# Fitting a helical minibinder to LptC

A binder at this site on Fusobacterium LptC, a periplasmic protein of the lipopolysaccharide export system, faces a mixed surface. Leucines and a phenylalanine lie near acidic and polar side chains, so covering the hydrophobic groups risks taking water away from their polar neighbours.

Target sequence: MEKIKYFLLFLIINLITFGKSIDSIKDITFEVEEKLYMNNDTKKSEYVIKYIKPDFIRKEVLKPELNKGEIYIYSEGKKIVYLPLFDQISEENIVNGEDNTLESLNYIMKEKELKDGEMTLKNGITLKLEKLKKVSGYTLPESLTIYDGKIKVASLKIKNYRIDSNLNREELALHD

Starting 63-residue binder: NEELKRELHRLLRELFRSGPTDLSEEEKEEVADKVEKIMKKFGYDEDEAEYVAEKLFRILRNQ

Structure prediction before any mutation:
């Protein structure tokens, strides 16, 4: 009887201490509703992100209609862009700081645990985690705001998380 | 919008045939005006046309 009690306590302690770390996710898919704040305007977009550890990011635009079907792939230090309006695929240089949203999402995927509050990235970018959600034992953002200094540059709503669904890089690549 | 795509494809092919990969600022203004005319036919505003023109210039730079 005492041996079983200690075994059960050991199991319980291990369950409490072994939370899931975000950086252990092998692949993740989610939808983003983005508001990008500009001097005189707000640009709205919706897109799907597919991430495969450690460096593969695919963004496919769902809205607005003018941009629908644009695909941006970041992998191995390269950026590949498909523009359906022109039916053109191009390889482009990655410019640091060109997409604060993708940099912020990539930063989050390398964390172990998220808490409510603010996080400051390199170059003065701050993430304010407005709402967190538990998904498959992970605590992930549901909404967040991105600041450059004190200037709000974007707000995101994130939904429809799918985690560790065995994404395949080759199936997600662009065909020439 | 398939008709918009055909018009923009035609413009892109015209620019490829002319051969410049580095447009002068004057040439960029002419191309941006053509994009705006095309886009307005399909009900898009100046900001949307500017966005499409920037994408066109991106394609030309990455030739």
């Amino acid at each position: 009887m005492e041996k079983i009690k200690y075994f059960l306590l050991f199991l319980i302690i291990n369950l409490i201490t072994f939370g899931k770390s975000i950086d252990s996710i092998k692949d993740i898919t989610f939808e983003v509703e983005e508001k990008l704040y500009m001097n005189n305007d707000t640009k709205k977009s919706e897109y799907v992100i597919k991430y495969i550890k450690p460096d593969f990011i695919r963004k496919e635009v769902l809205k607005p209609e003018l941009n629908k079907g644009e695909i941006y792939i970041y992998s191995e230090g390269k950026k590949i862009v498909y523009l359906p309006l022109f039916d053109q695929i191009s390889e482009e240089n990655i410019v640091n700081g060109e997409d604060n949203t993708l940099e912020s999402l990539n930063y989050i995927m390398k964390e172990k645990e998220l808490k409510d509050g603010e996080m400051t990235l390199k170059n003065g970018i701050t993430l304010k985690l407005e709402k967190l959600k538990k998904v498959s034992g992970y605590t992930l953002p549901e909404s967040l705001t991105i600041y450059d200094g004190k200037i709000k540059v974007a707000s995101l709503k994130i939904k429809n998380y799918r985690i560790d669904s065995n994404l395949n890089r080759e199936e997600l690549a662009l065909h020439d | 919008n398939e008709e918009l795509k055909r018009e923009l494809h035609r413009l892109l092919r015209e620019l490829f045939r002319s051969g410049p990969t580095d447009l002068s600022e004057e040439e960029k203004e002419e191309v941006a005006d053509k994009v705006e005319k095309i886009m307005k036919k399909f009900g898009y505003d100046e900001d949307e046309a500017e966005y499409v023109a920037e994408k066109l210039f991106r394609i030309l730079r990455n030739q």

All structures and outcomes here reflect a model's predictions, and none was measured in a laboratory.

In the starting model, binder helix 1 lay against the target loop bearing Leu85 and Phe86. Helix 2 and the following loop reached the target's Leu66, while helix 3 ran from Leu66 past Phe86 to the strands carrying Glu70, Tyr72, Leu83 and Glu92. Each variant was made from the best design so far, called the reference, and compared with it.

## 1. Positions 39 and 48

Changing Met39 to Phe and Glu48 to Ile lowered predicted affinity sharply. These binder residues, in helices 2 and 3, had both rested against the target's Leu66, and the variant could not be placed reliably. A rigid ring and a branched chain may have fitted less well than the flexible originals, but either change could have been responsible.

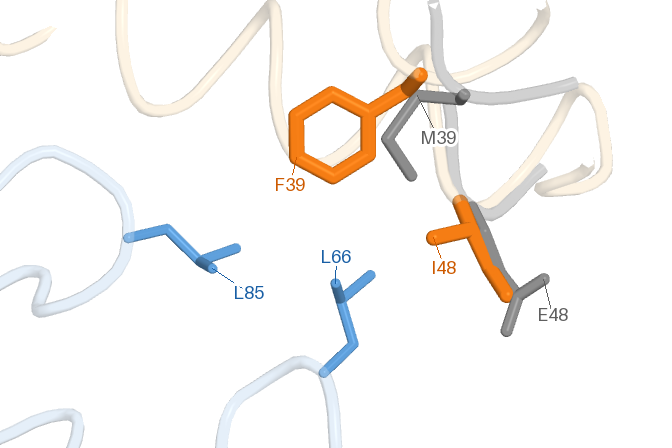
Met39 to Phe and Glu48 to Ile near target Leu66 and Leu85, with old side chains gray, new ones orange and target residues blue. Only one of the repeated predictions is pictured each time, with dashes for its possible hydrogen bonds; the text counts only contacts that most of the models share.

## 2. Positions 5 and 8

Lys5 to Asn with Leu8 to Ser was predicted to destabilize the complex greatly. In helix 1, Lys5 had touched the target's Leu85, and Leu8 both Leu85 and Phe86. No dependable binding position remained, plausibly because short polar side chains offer little cover for a hydrophobic loop.

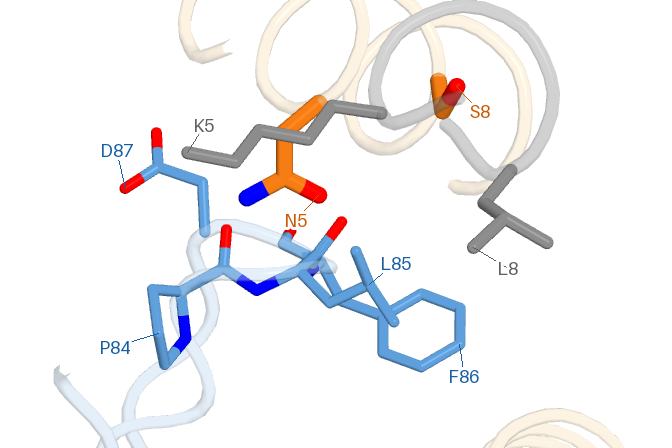
Lys5 to Asn and Leu8 to Ser, overlaid on the earlier pose beside target Leu85 and Phe86.

## 3. Position 16

With Phe16 to Trp, the modelled interface deteriorated severely. This helix 1 residue had made no consistent target contact, so lost contacts did not explain why the binder's placement became uncertain. The larger ring may have disturbed the binder's own packing.

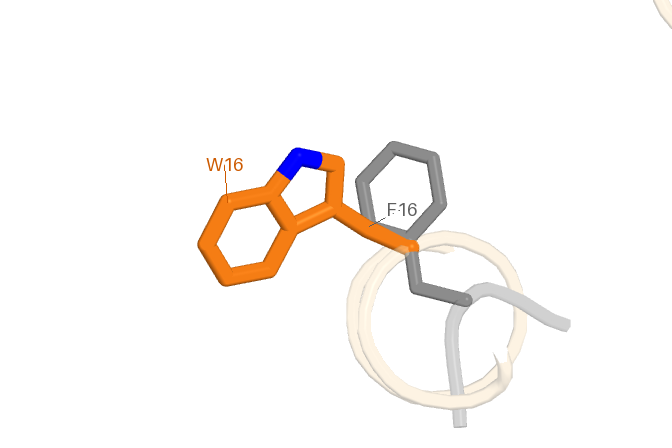
Phe16 to Trp, overlaid on the earlier pose, with no target residue close enough to draw.

## 4. Positions 48 and 55

Glu48 to His together with Lys55 to Tyr was expected to reduce affinity. On helix 3, Glu48 had met the target's Leu66, while Lys55 had hydrogen-bonded to its Tyr72 and leaned on its Leu83. Both changes replaced flexible chains with rings, and the resulting complex was too uncertain to interpret.

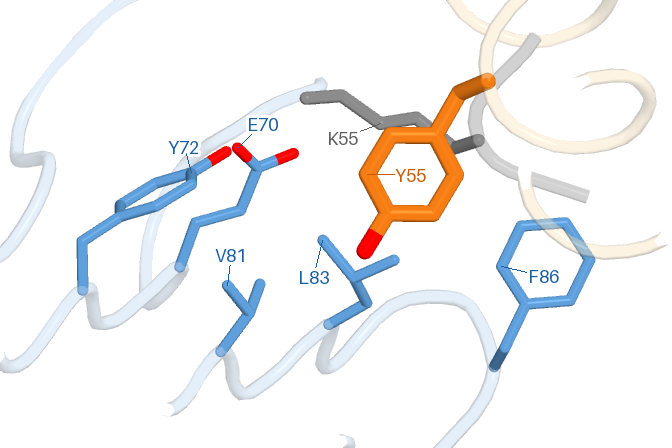
Lys55 to Tyr, overlaid on the earlier pose near target Glu70, Tyr72 and Leu83.

## 5. Positions 55 and 62

When Lys55 to Tyr was paired with Asn62 to His, predicted affinity fell. Asn62, late in helix 3, had only grazed target residues Ser90 to Glu92. Again no clear arrangement emerged. The shared tyrosine became a suspect, although it had not been tested alone.

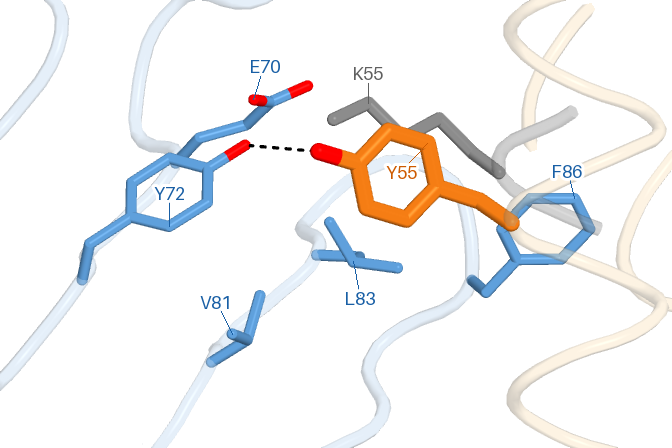
Lys55 to Tyr near target Glu70, Tyr72 and Leu83.

## 6. Position 23

Leu23 to Pro was predicted to stabilize the complex, and this variant became the reference. Neither residue made lasting contact with the target from this binder loop. Proline restricts backbone rotation, so it may have helped indirectly by steadying the link between helices.

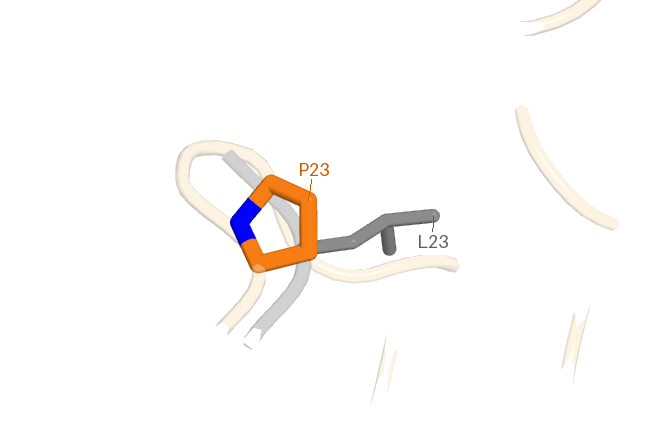
Leu23 to Pro, with no target residue near enough to show.

## 7. Positions 48 and 56

Combining Glu48 to Pro with Leu56 to Gln caused a large decrease in predicted affinity. The original helix 3 residues had lain against the target's Leu66 and Phe86, respectively, and the variant had no well-defined placement. Either change could have hurt: proline interrupts a helix's backbone hydrogen bonding, and glutamine put a polar amide where leucine had met an aromatic ring.

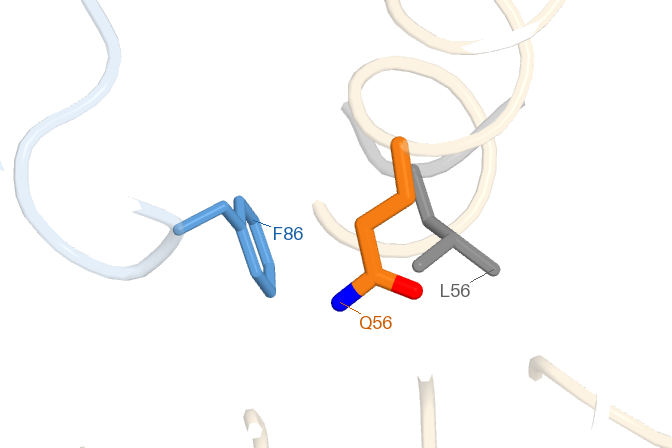
Leu56 to Gln beside target Phe86.

## 8. Position 9

His9 to Gln improved the modelled interface greatly and was carried forward. In the reference, this helix 1 histidine had touched the target's Phe86 and hydrogen-bonded to the backbone of Leu85 and Phe86. Glutamine kept the ring contact and only the Leu85 bond. Elsewhere, binder Lys55 gained a salt bridge to target Glu70 as binder Tyr51 lost its hydrogen bond there. The flexible amide may have met the loop with better geometry, though the contacts alone did not explain so large a gain.

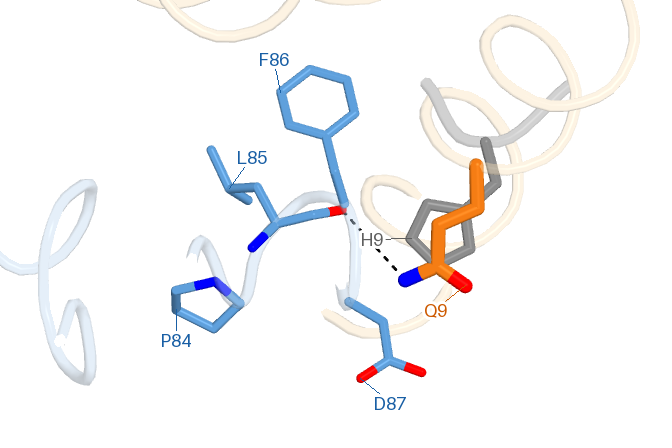
His9 to Gln beside the target segment from Pro84 to Asp87.

## 9. Positions 31 and 55

With Val31 to Ile and Lys55 to Gln, predicted affinity rose, and both changes entered the reference. Position 31, in helix 2, had no regular target contact before or after. Gln55 still touched the target's Leu83 but gave up lysine's bonds to Glu70 and Tyr72. Binder Tyr51 regained its hydrogen bond to Glu70, and binder Arg58 reached target Val81. A neutral amide may have been easier to bury, or isoleucine may have improved internal packing.

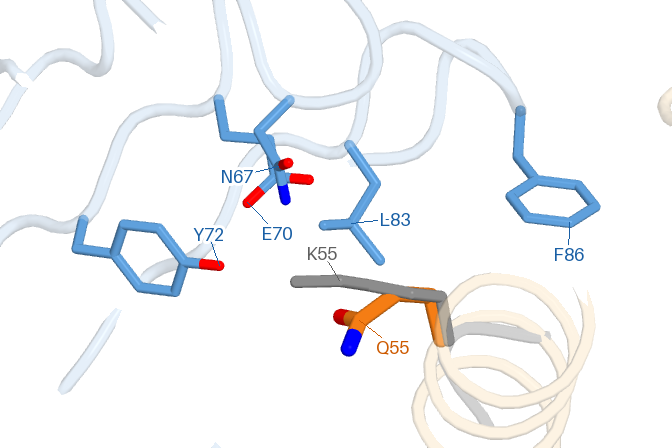
Lys55 to Gln near target Glu70, Tyr72 and Leu83.

## 10. Positions 44 and 56

Tyr44 to Ile plus Leu56 to Phe was expected to reduce affinity substantially. From a binder loop, Tyr44 had covered the target's Leu66, while Leu56 had met its Phe86. The variant could not be positioned with confidence. Both replacements were hydrophobic, suggesting that shape mattered at one or both positions.

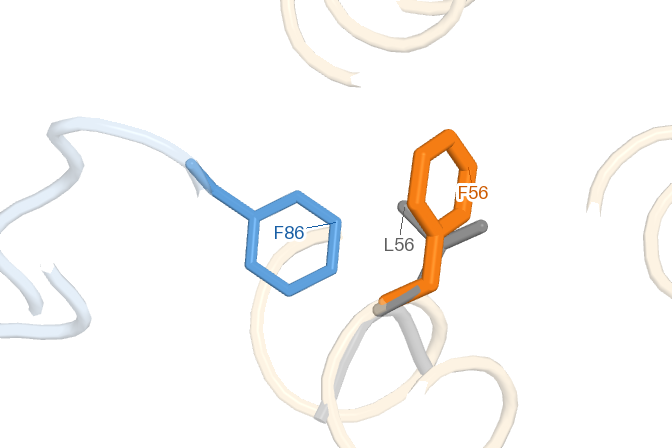
Leu56 to Phe beside target Phe86.

## 11. Positions 5 and 39

Lys5 to Met and Met39 to Gln together made the modelled interface deteriorate markedly. Their predecessors had contacted the target's Leu85 and Leu66, respectively, and the new binding arrangement was unresolved. Placing an amide against Leu66 was one plausible cost, and losing a charge from helix 1 another.

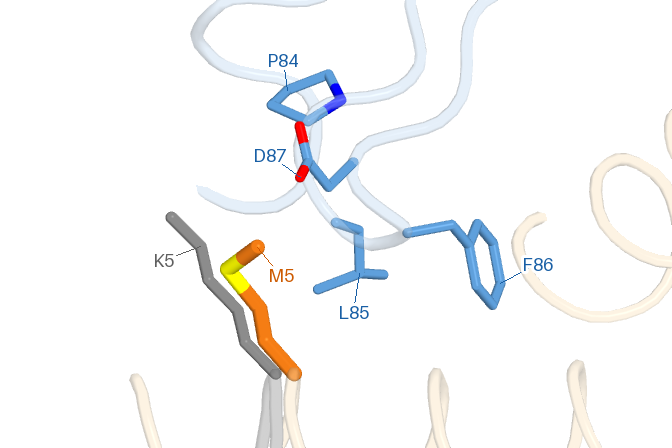
Lys5 to Met near target Pro84, Leu85, Phe86 and Asp87.

## 12. Position 58

Arg58 to Gln left predicted affinity essentially unchanged and was not retained. The helix 3 arginine had touched target Val81 and formed a salt bridge with Glu92, but also sat near the target's positive Lys79. Glutamine avoided that repulsion and hydrogen-bonded to Ser90 and Glu92, which may have offset the lost salt bridge and Val81 contact.

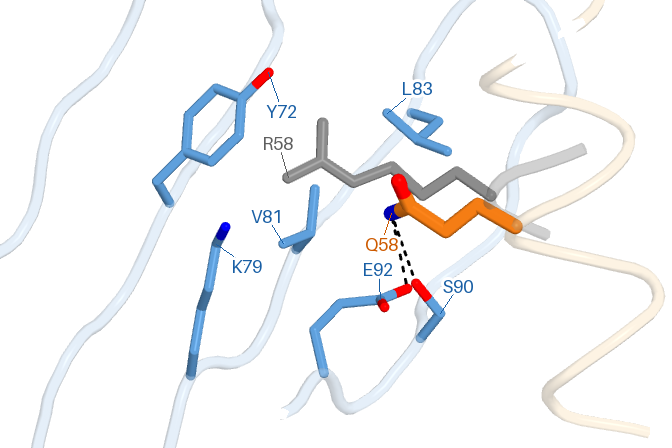
Arg58 to Gln among target Lys79, Val81, Ser90 and Glu92.

## 13. Positions 5 and 59

After Lys5 to Arg and Ile59 to Lys, predicted affinity fell steeply. Arg5 preserved the contact with target Leu85. On helix 3, Ile59 had nestled against the target's Leu83, Phe86 and Gln88. Lysine kept only Gln88 of these, while hydrogen bonds formed with Gln88 and the Asp87 backbone. Binder Leu12 also lost Gln88, and Arg58 lost Val81. New polar bonds apparently could not replace hydrophobic packing, although position 59 was not tested alone.

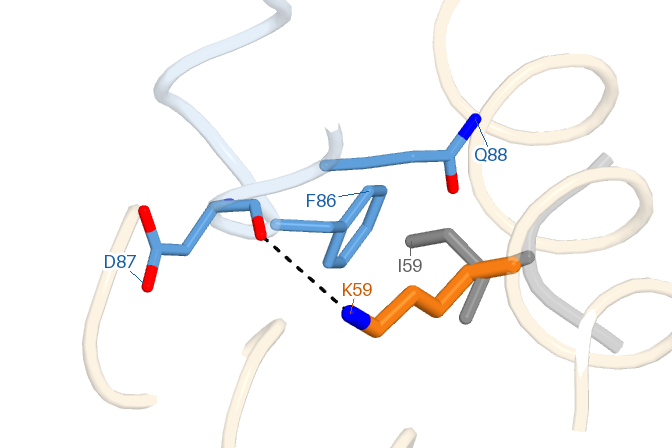
Ile59 to Lys near target Phe86, Asp87 and Gln88, with the old binder overlaid on the new pose.

## 14. Position 55

Gln55 to Tyr was predicted to destabilize the complex strongly. Tyrosine kept the contact with target Leu83 and both touched and hydrogen-bonded to Tyr72. Although some contacts appeared elsewhere, binder Arg58 lost its packing against target Val81 and Glu92, and Asn62 lost its packing against Glu92. The ring may have displaced the end of helix 3, an inference consistent with both earlier Tyr55 variants.

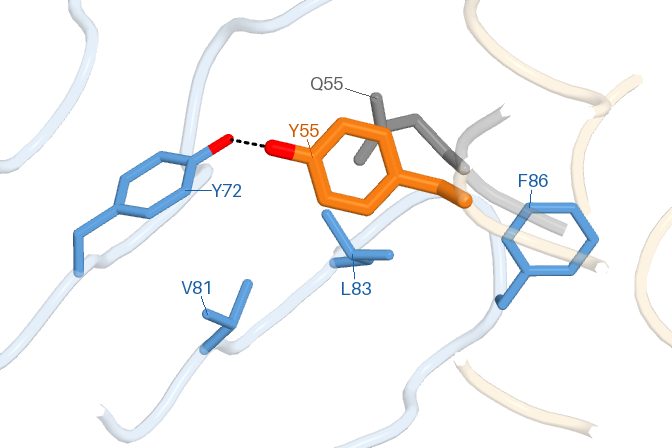
Gln55 to Tyr among target Tyr72, Val81, Leu83 and Phe86.

## 15. Position 39

Met39 to Ile had no appreciable effect on predicted affinity, so methionine stayed. The shorter side chain only brushed the target's Leu66, while binder Leu4 picked up a contact with target Leu85. Close packing from this helix 2 position therefore seemed dispensable, at least with a compact hydrophobic replacement.

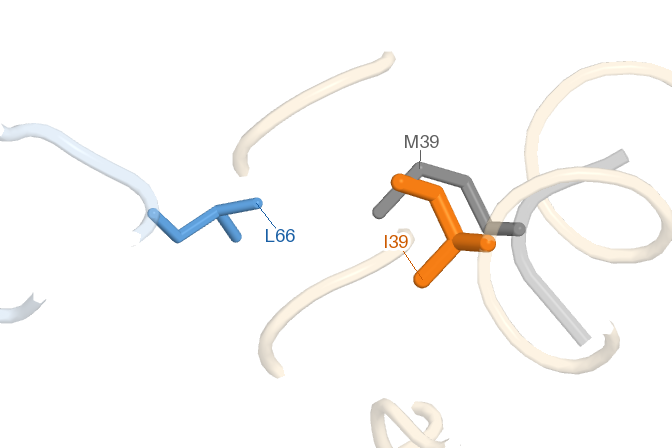
Met39 to Ile beside target Leu66.

## 16. Position 47

With Asp47 to Gln, the modelled interface was about as good as before, and the reference stood. The helix 3 aspartate had been near the target's Asp41, which glutamine scarcely reached. Removing this pairing of like charges brought no evident benefit, perhaps because water already screened it.

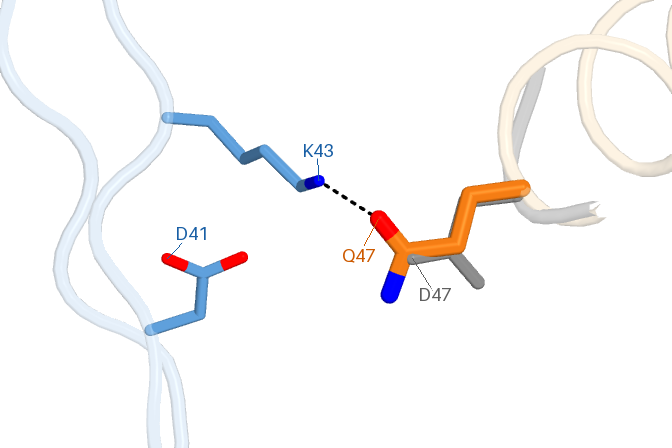
Asp47 to Gln near target Asp41 and Lys43.

## 17. Positions 51 and 52

Tyr51 to Glu with Val52 to Ile increased predicted affinity, and both helix 3 changes were kept. Glu51 preserved the hydrogen bond to target Asn67 but lost tyrosine's packing there, and it traded a hydrogen bond with target Glu70 for a nearby like charge. Ile52 touched the target's Leu66, Leu85 and Phe86, as valine had, and binder Gln55 now reached Phe86. Isoleucine's extra carbon may have filled this space better, but the two contributions could not be separated.

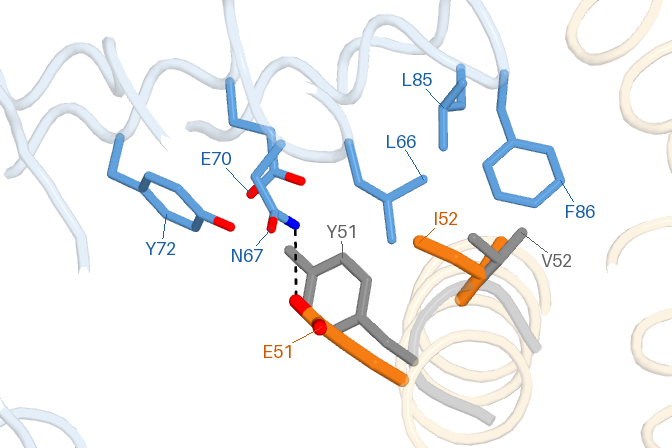
Tyr51 to Glu and Val52 to Ile near target Leu66, Asn67, Glu70, Leu85 and Phe86.

## The resulting design

Variant 17 was the best overall, with a confidently modelled interface and predicted affinity far above that of the start. It carried His9 to Gln, Leu23 to Pro, Val31 to Ile, Tyr51 to Glu, Val52 to Ile and Lys55 to Gln.

Final sequence: NEELKRELQRLLRELFRSGPTDPSEEEKEEIADKVEKIMKKFGYDEDEAEEIAEQLFRILRNQ

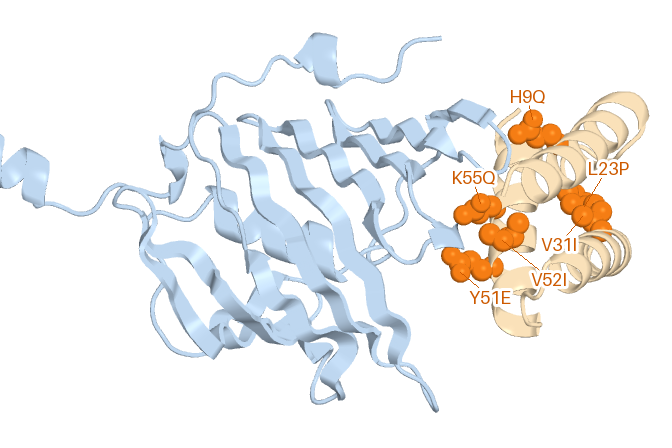
The final complex, with the target pale blue, the binder pale orange and side chains that differ from the start shown as orange spheres.

## What the predictions favored

The predictions favored close hydrophobic packing around the target's Leu85 and Phe86. Binder Leu8, Leu12, Ile52, Leu56 and Ile59 enclosed Phe86, while Leu4 and Lys5 helped cover Leu85. Ile52 also reached the target's Leu66, joining Met39, Tyr44 and Glu48, though isoleucine served about equally at position 39.

Around this core, the models favored flexible polar side chains. Binder Gln9 bonded to the target's Leu85 backbone, Glu51 to Asn67, and Gln55, in the final model, to Glu70. Either arginine or glutamine at position 58 could engage target Glu92. Proline at loop position 23 helped without a steady target contact.

The clearest choices to avoid were tyrosine at 55 and tryptophan at 16. Polar replacements at 8, 56 or 59, phenylalanine at 39 or 56, and changes at 5, 44 or 48 also accompanied losses in predicted affinity, but only in pairs, so their individual costs remained uncertain. Adding hydrogen bonds or removing like charges did not reliably help, and the predictions favored preserving the fit around the target's hydrophobic residues.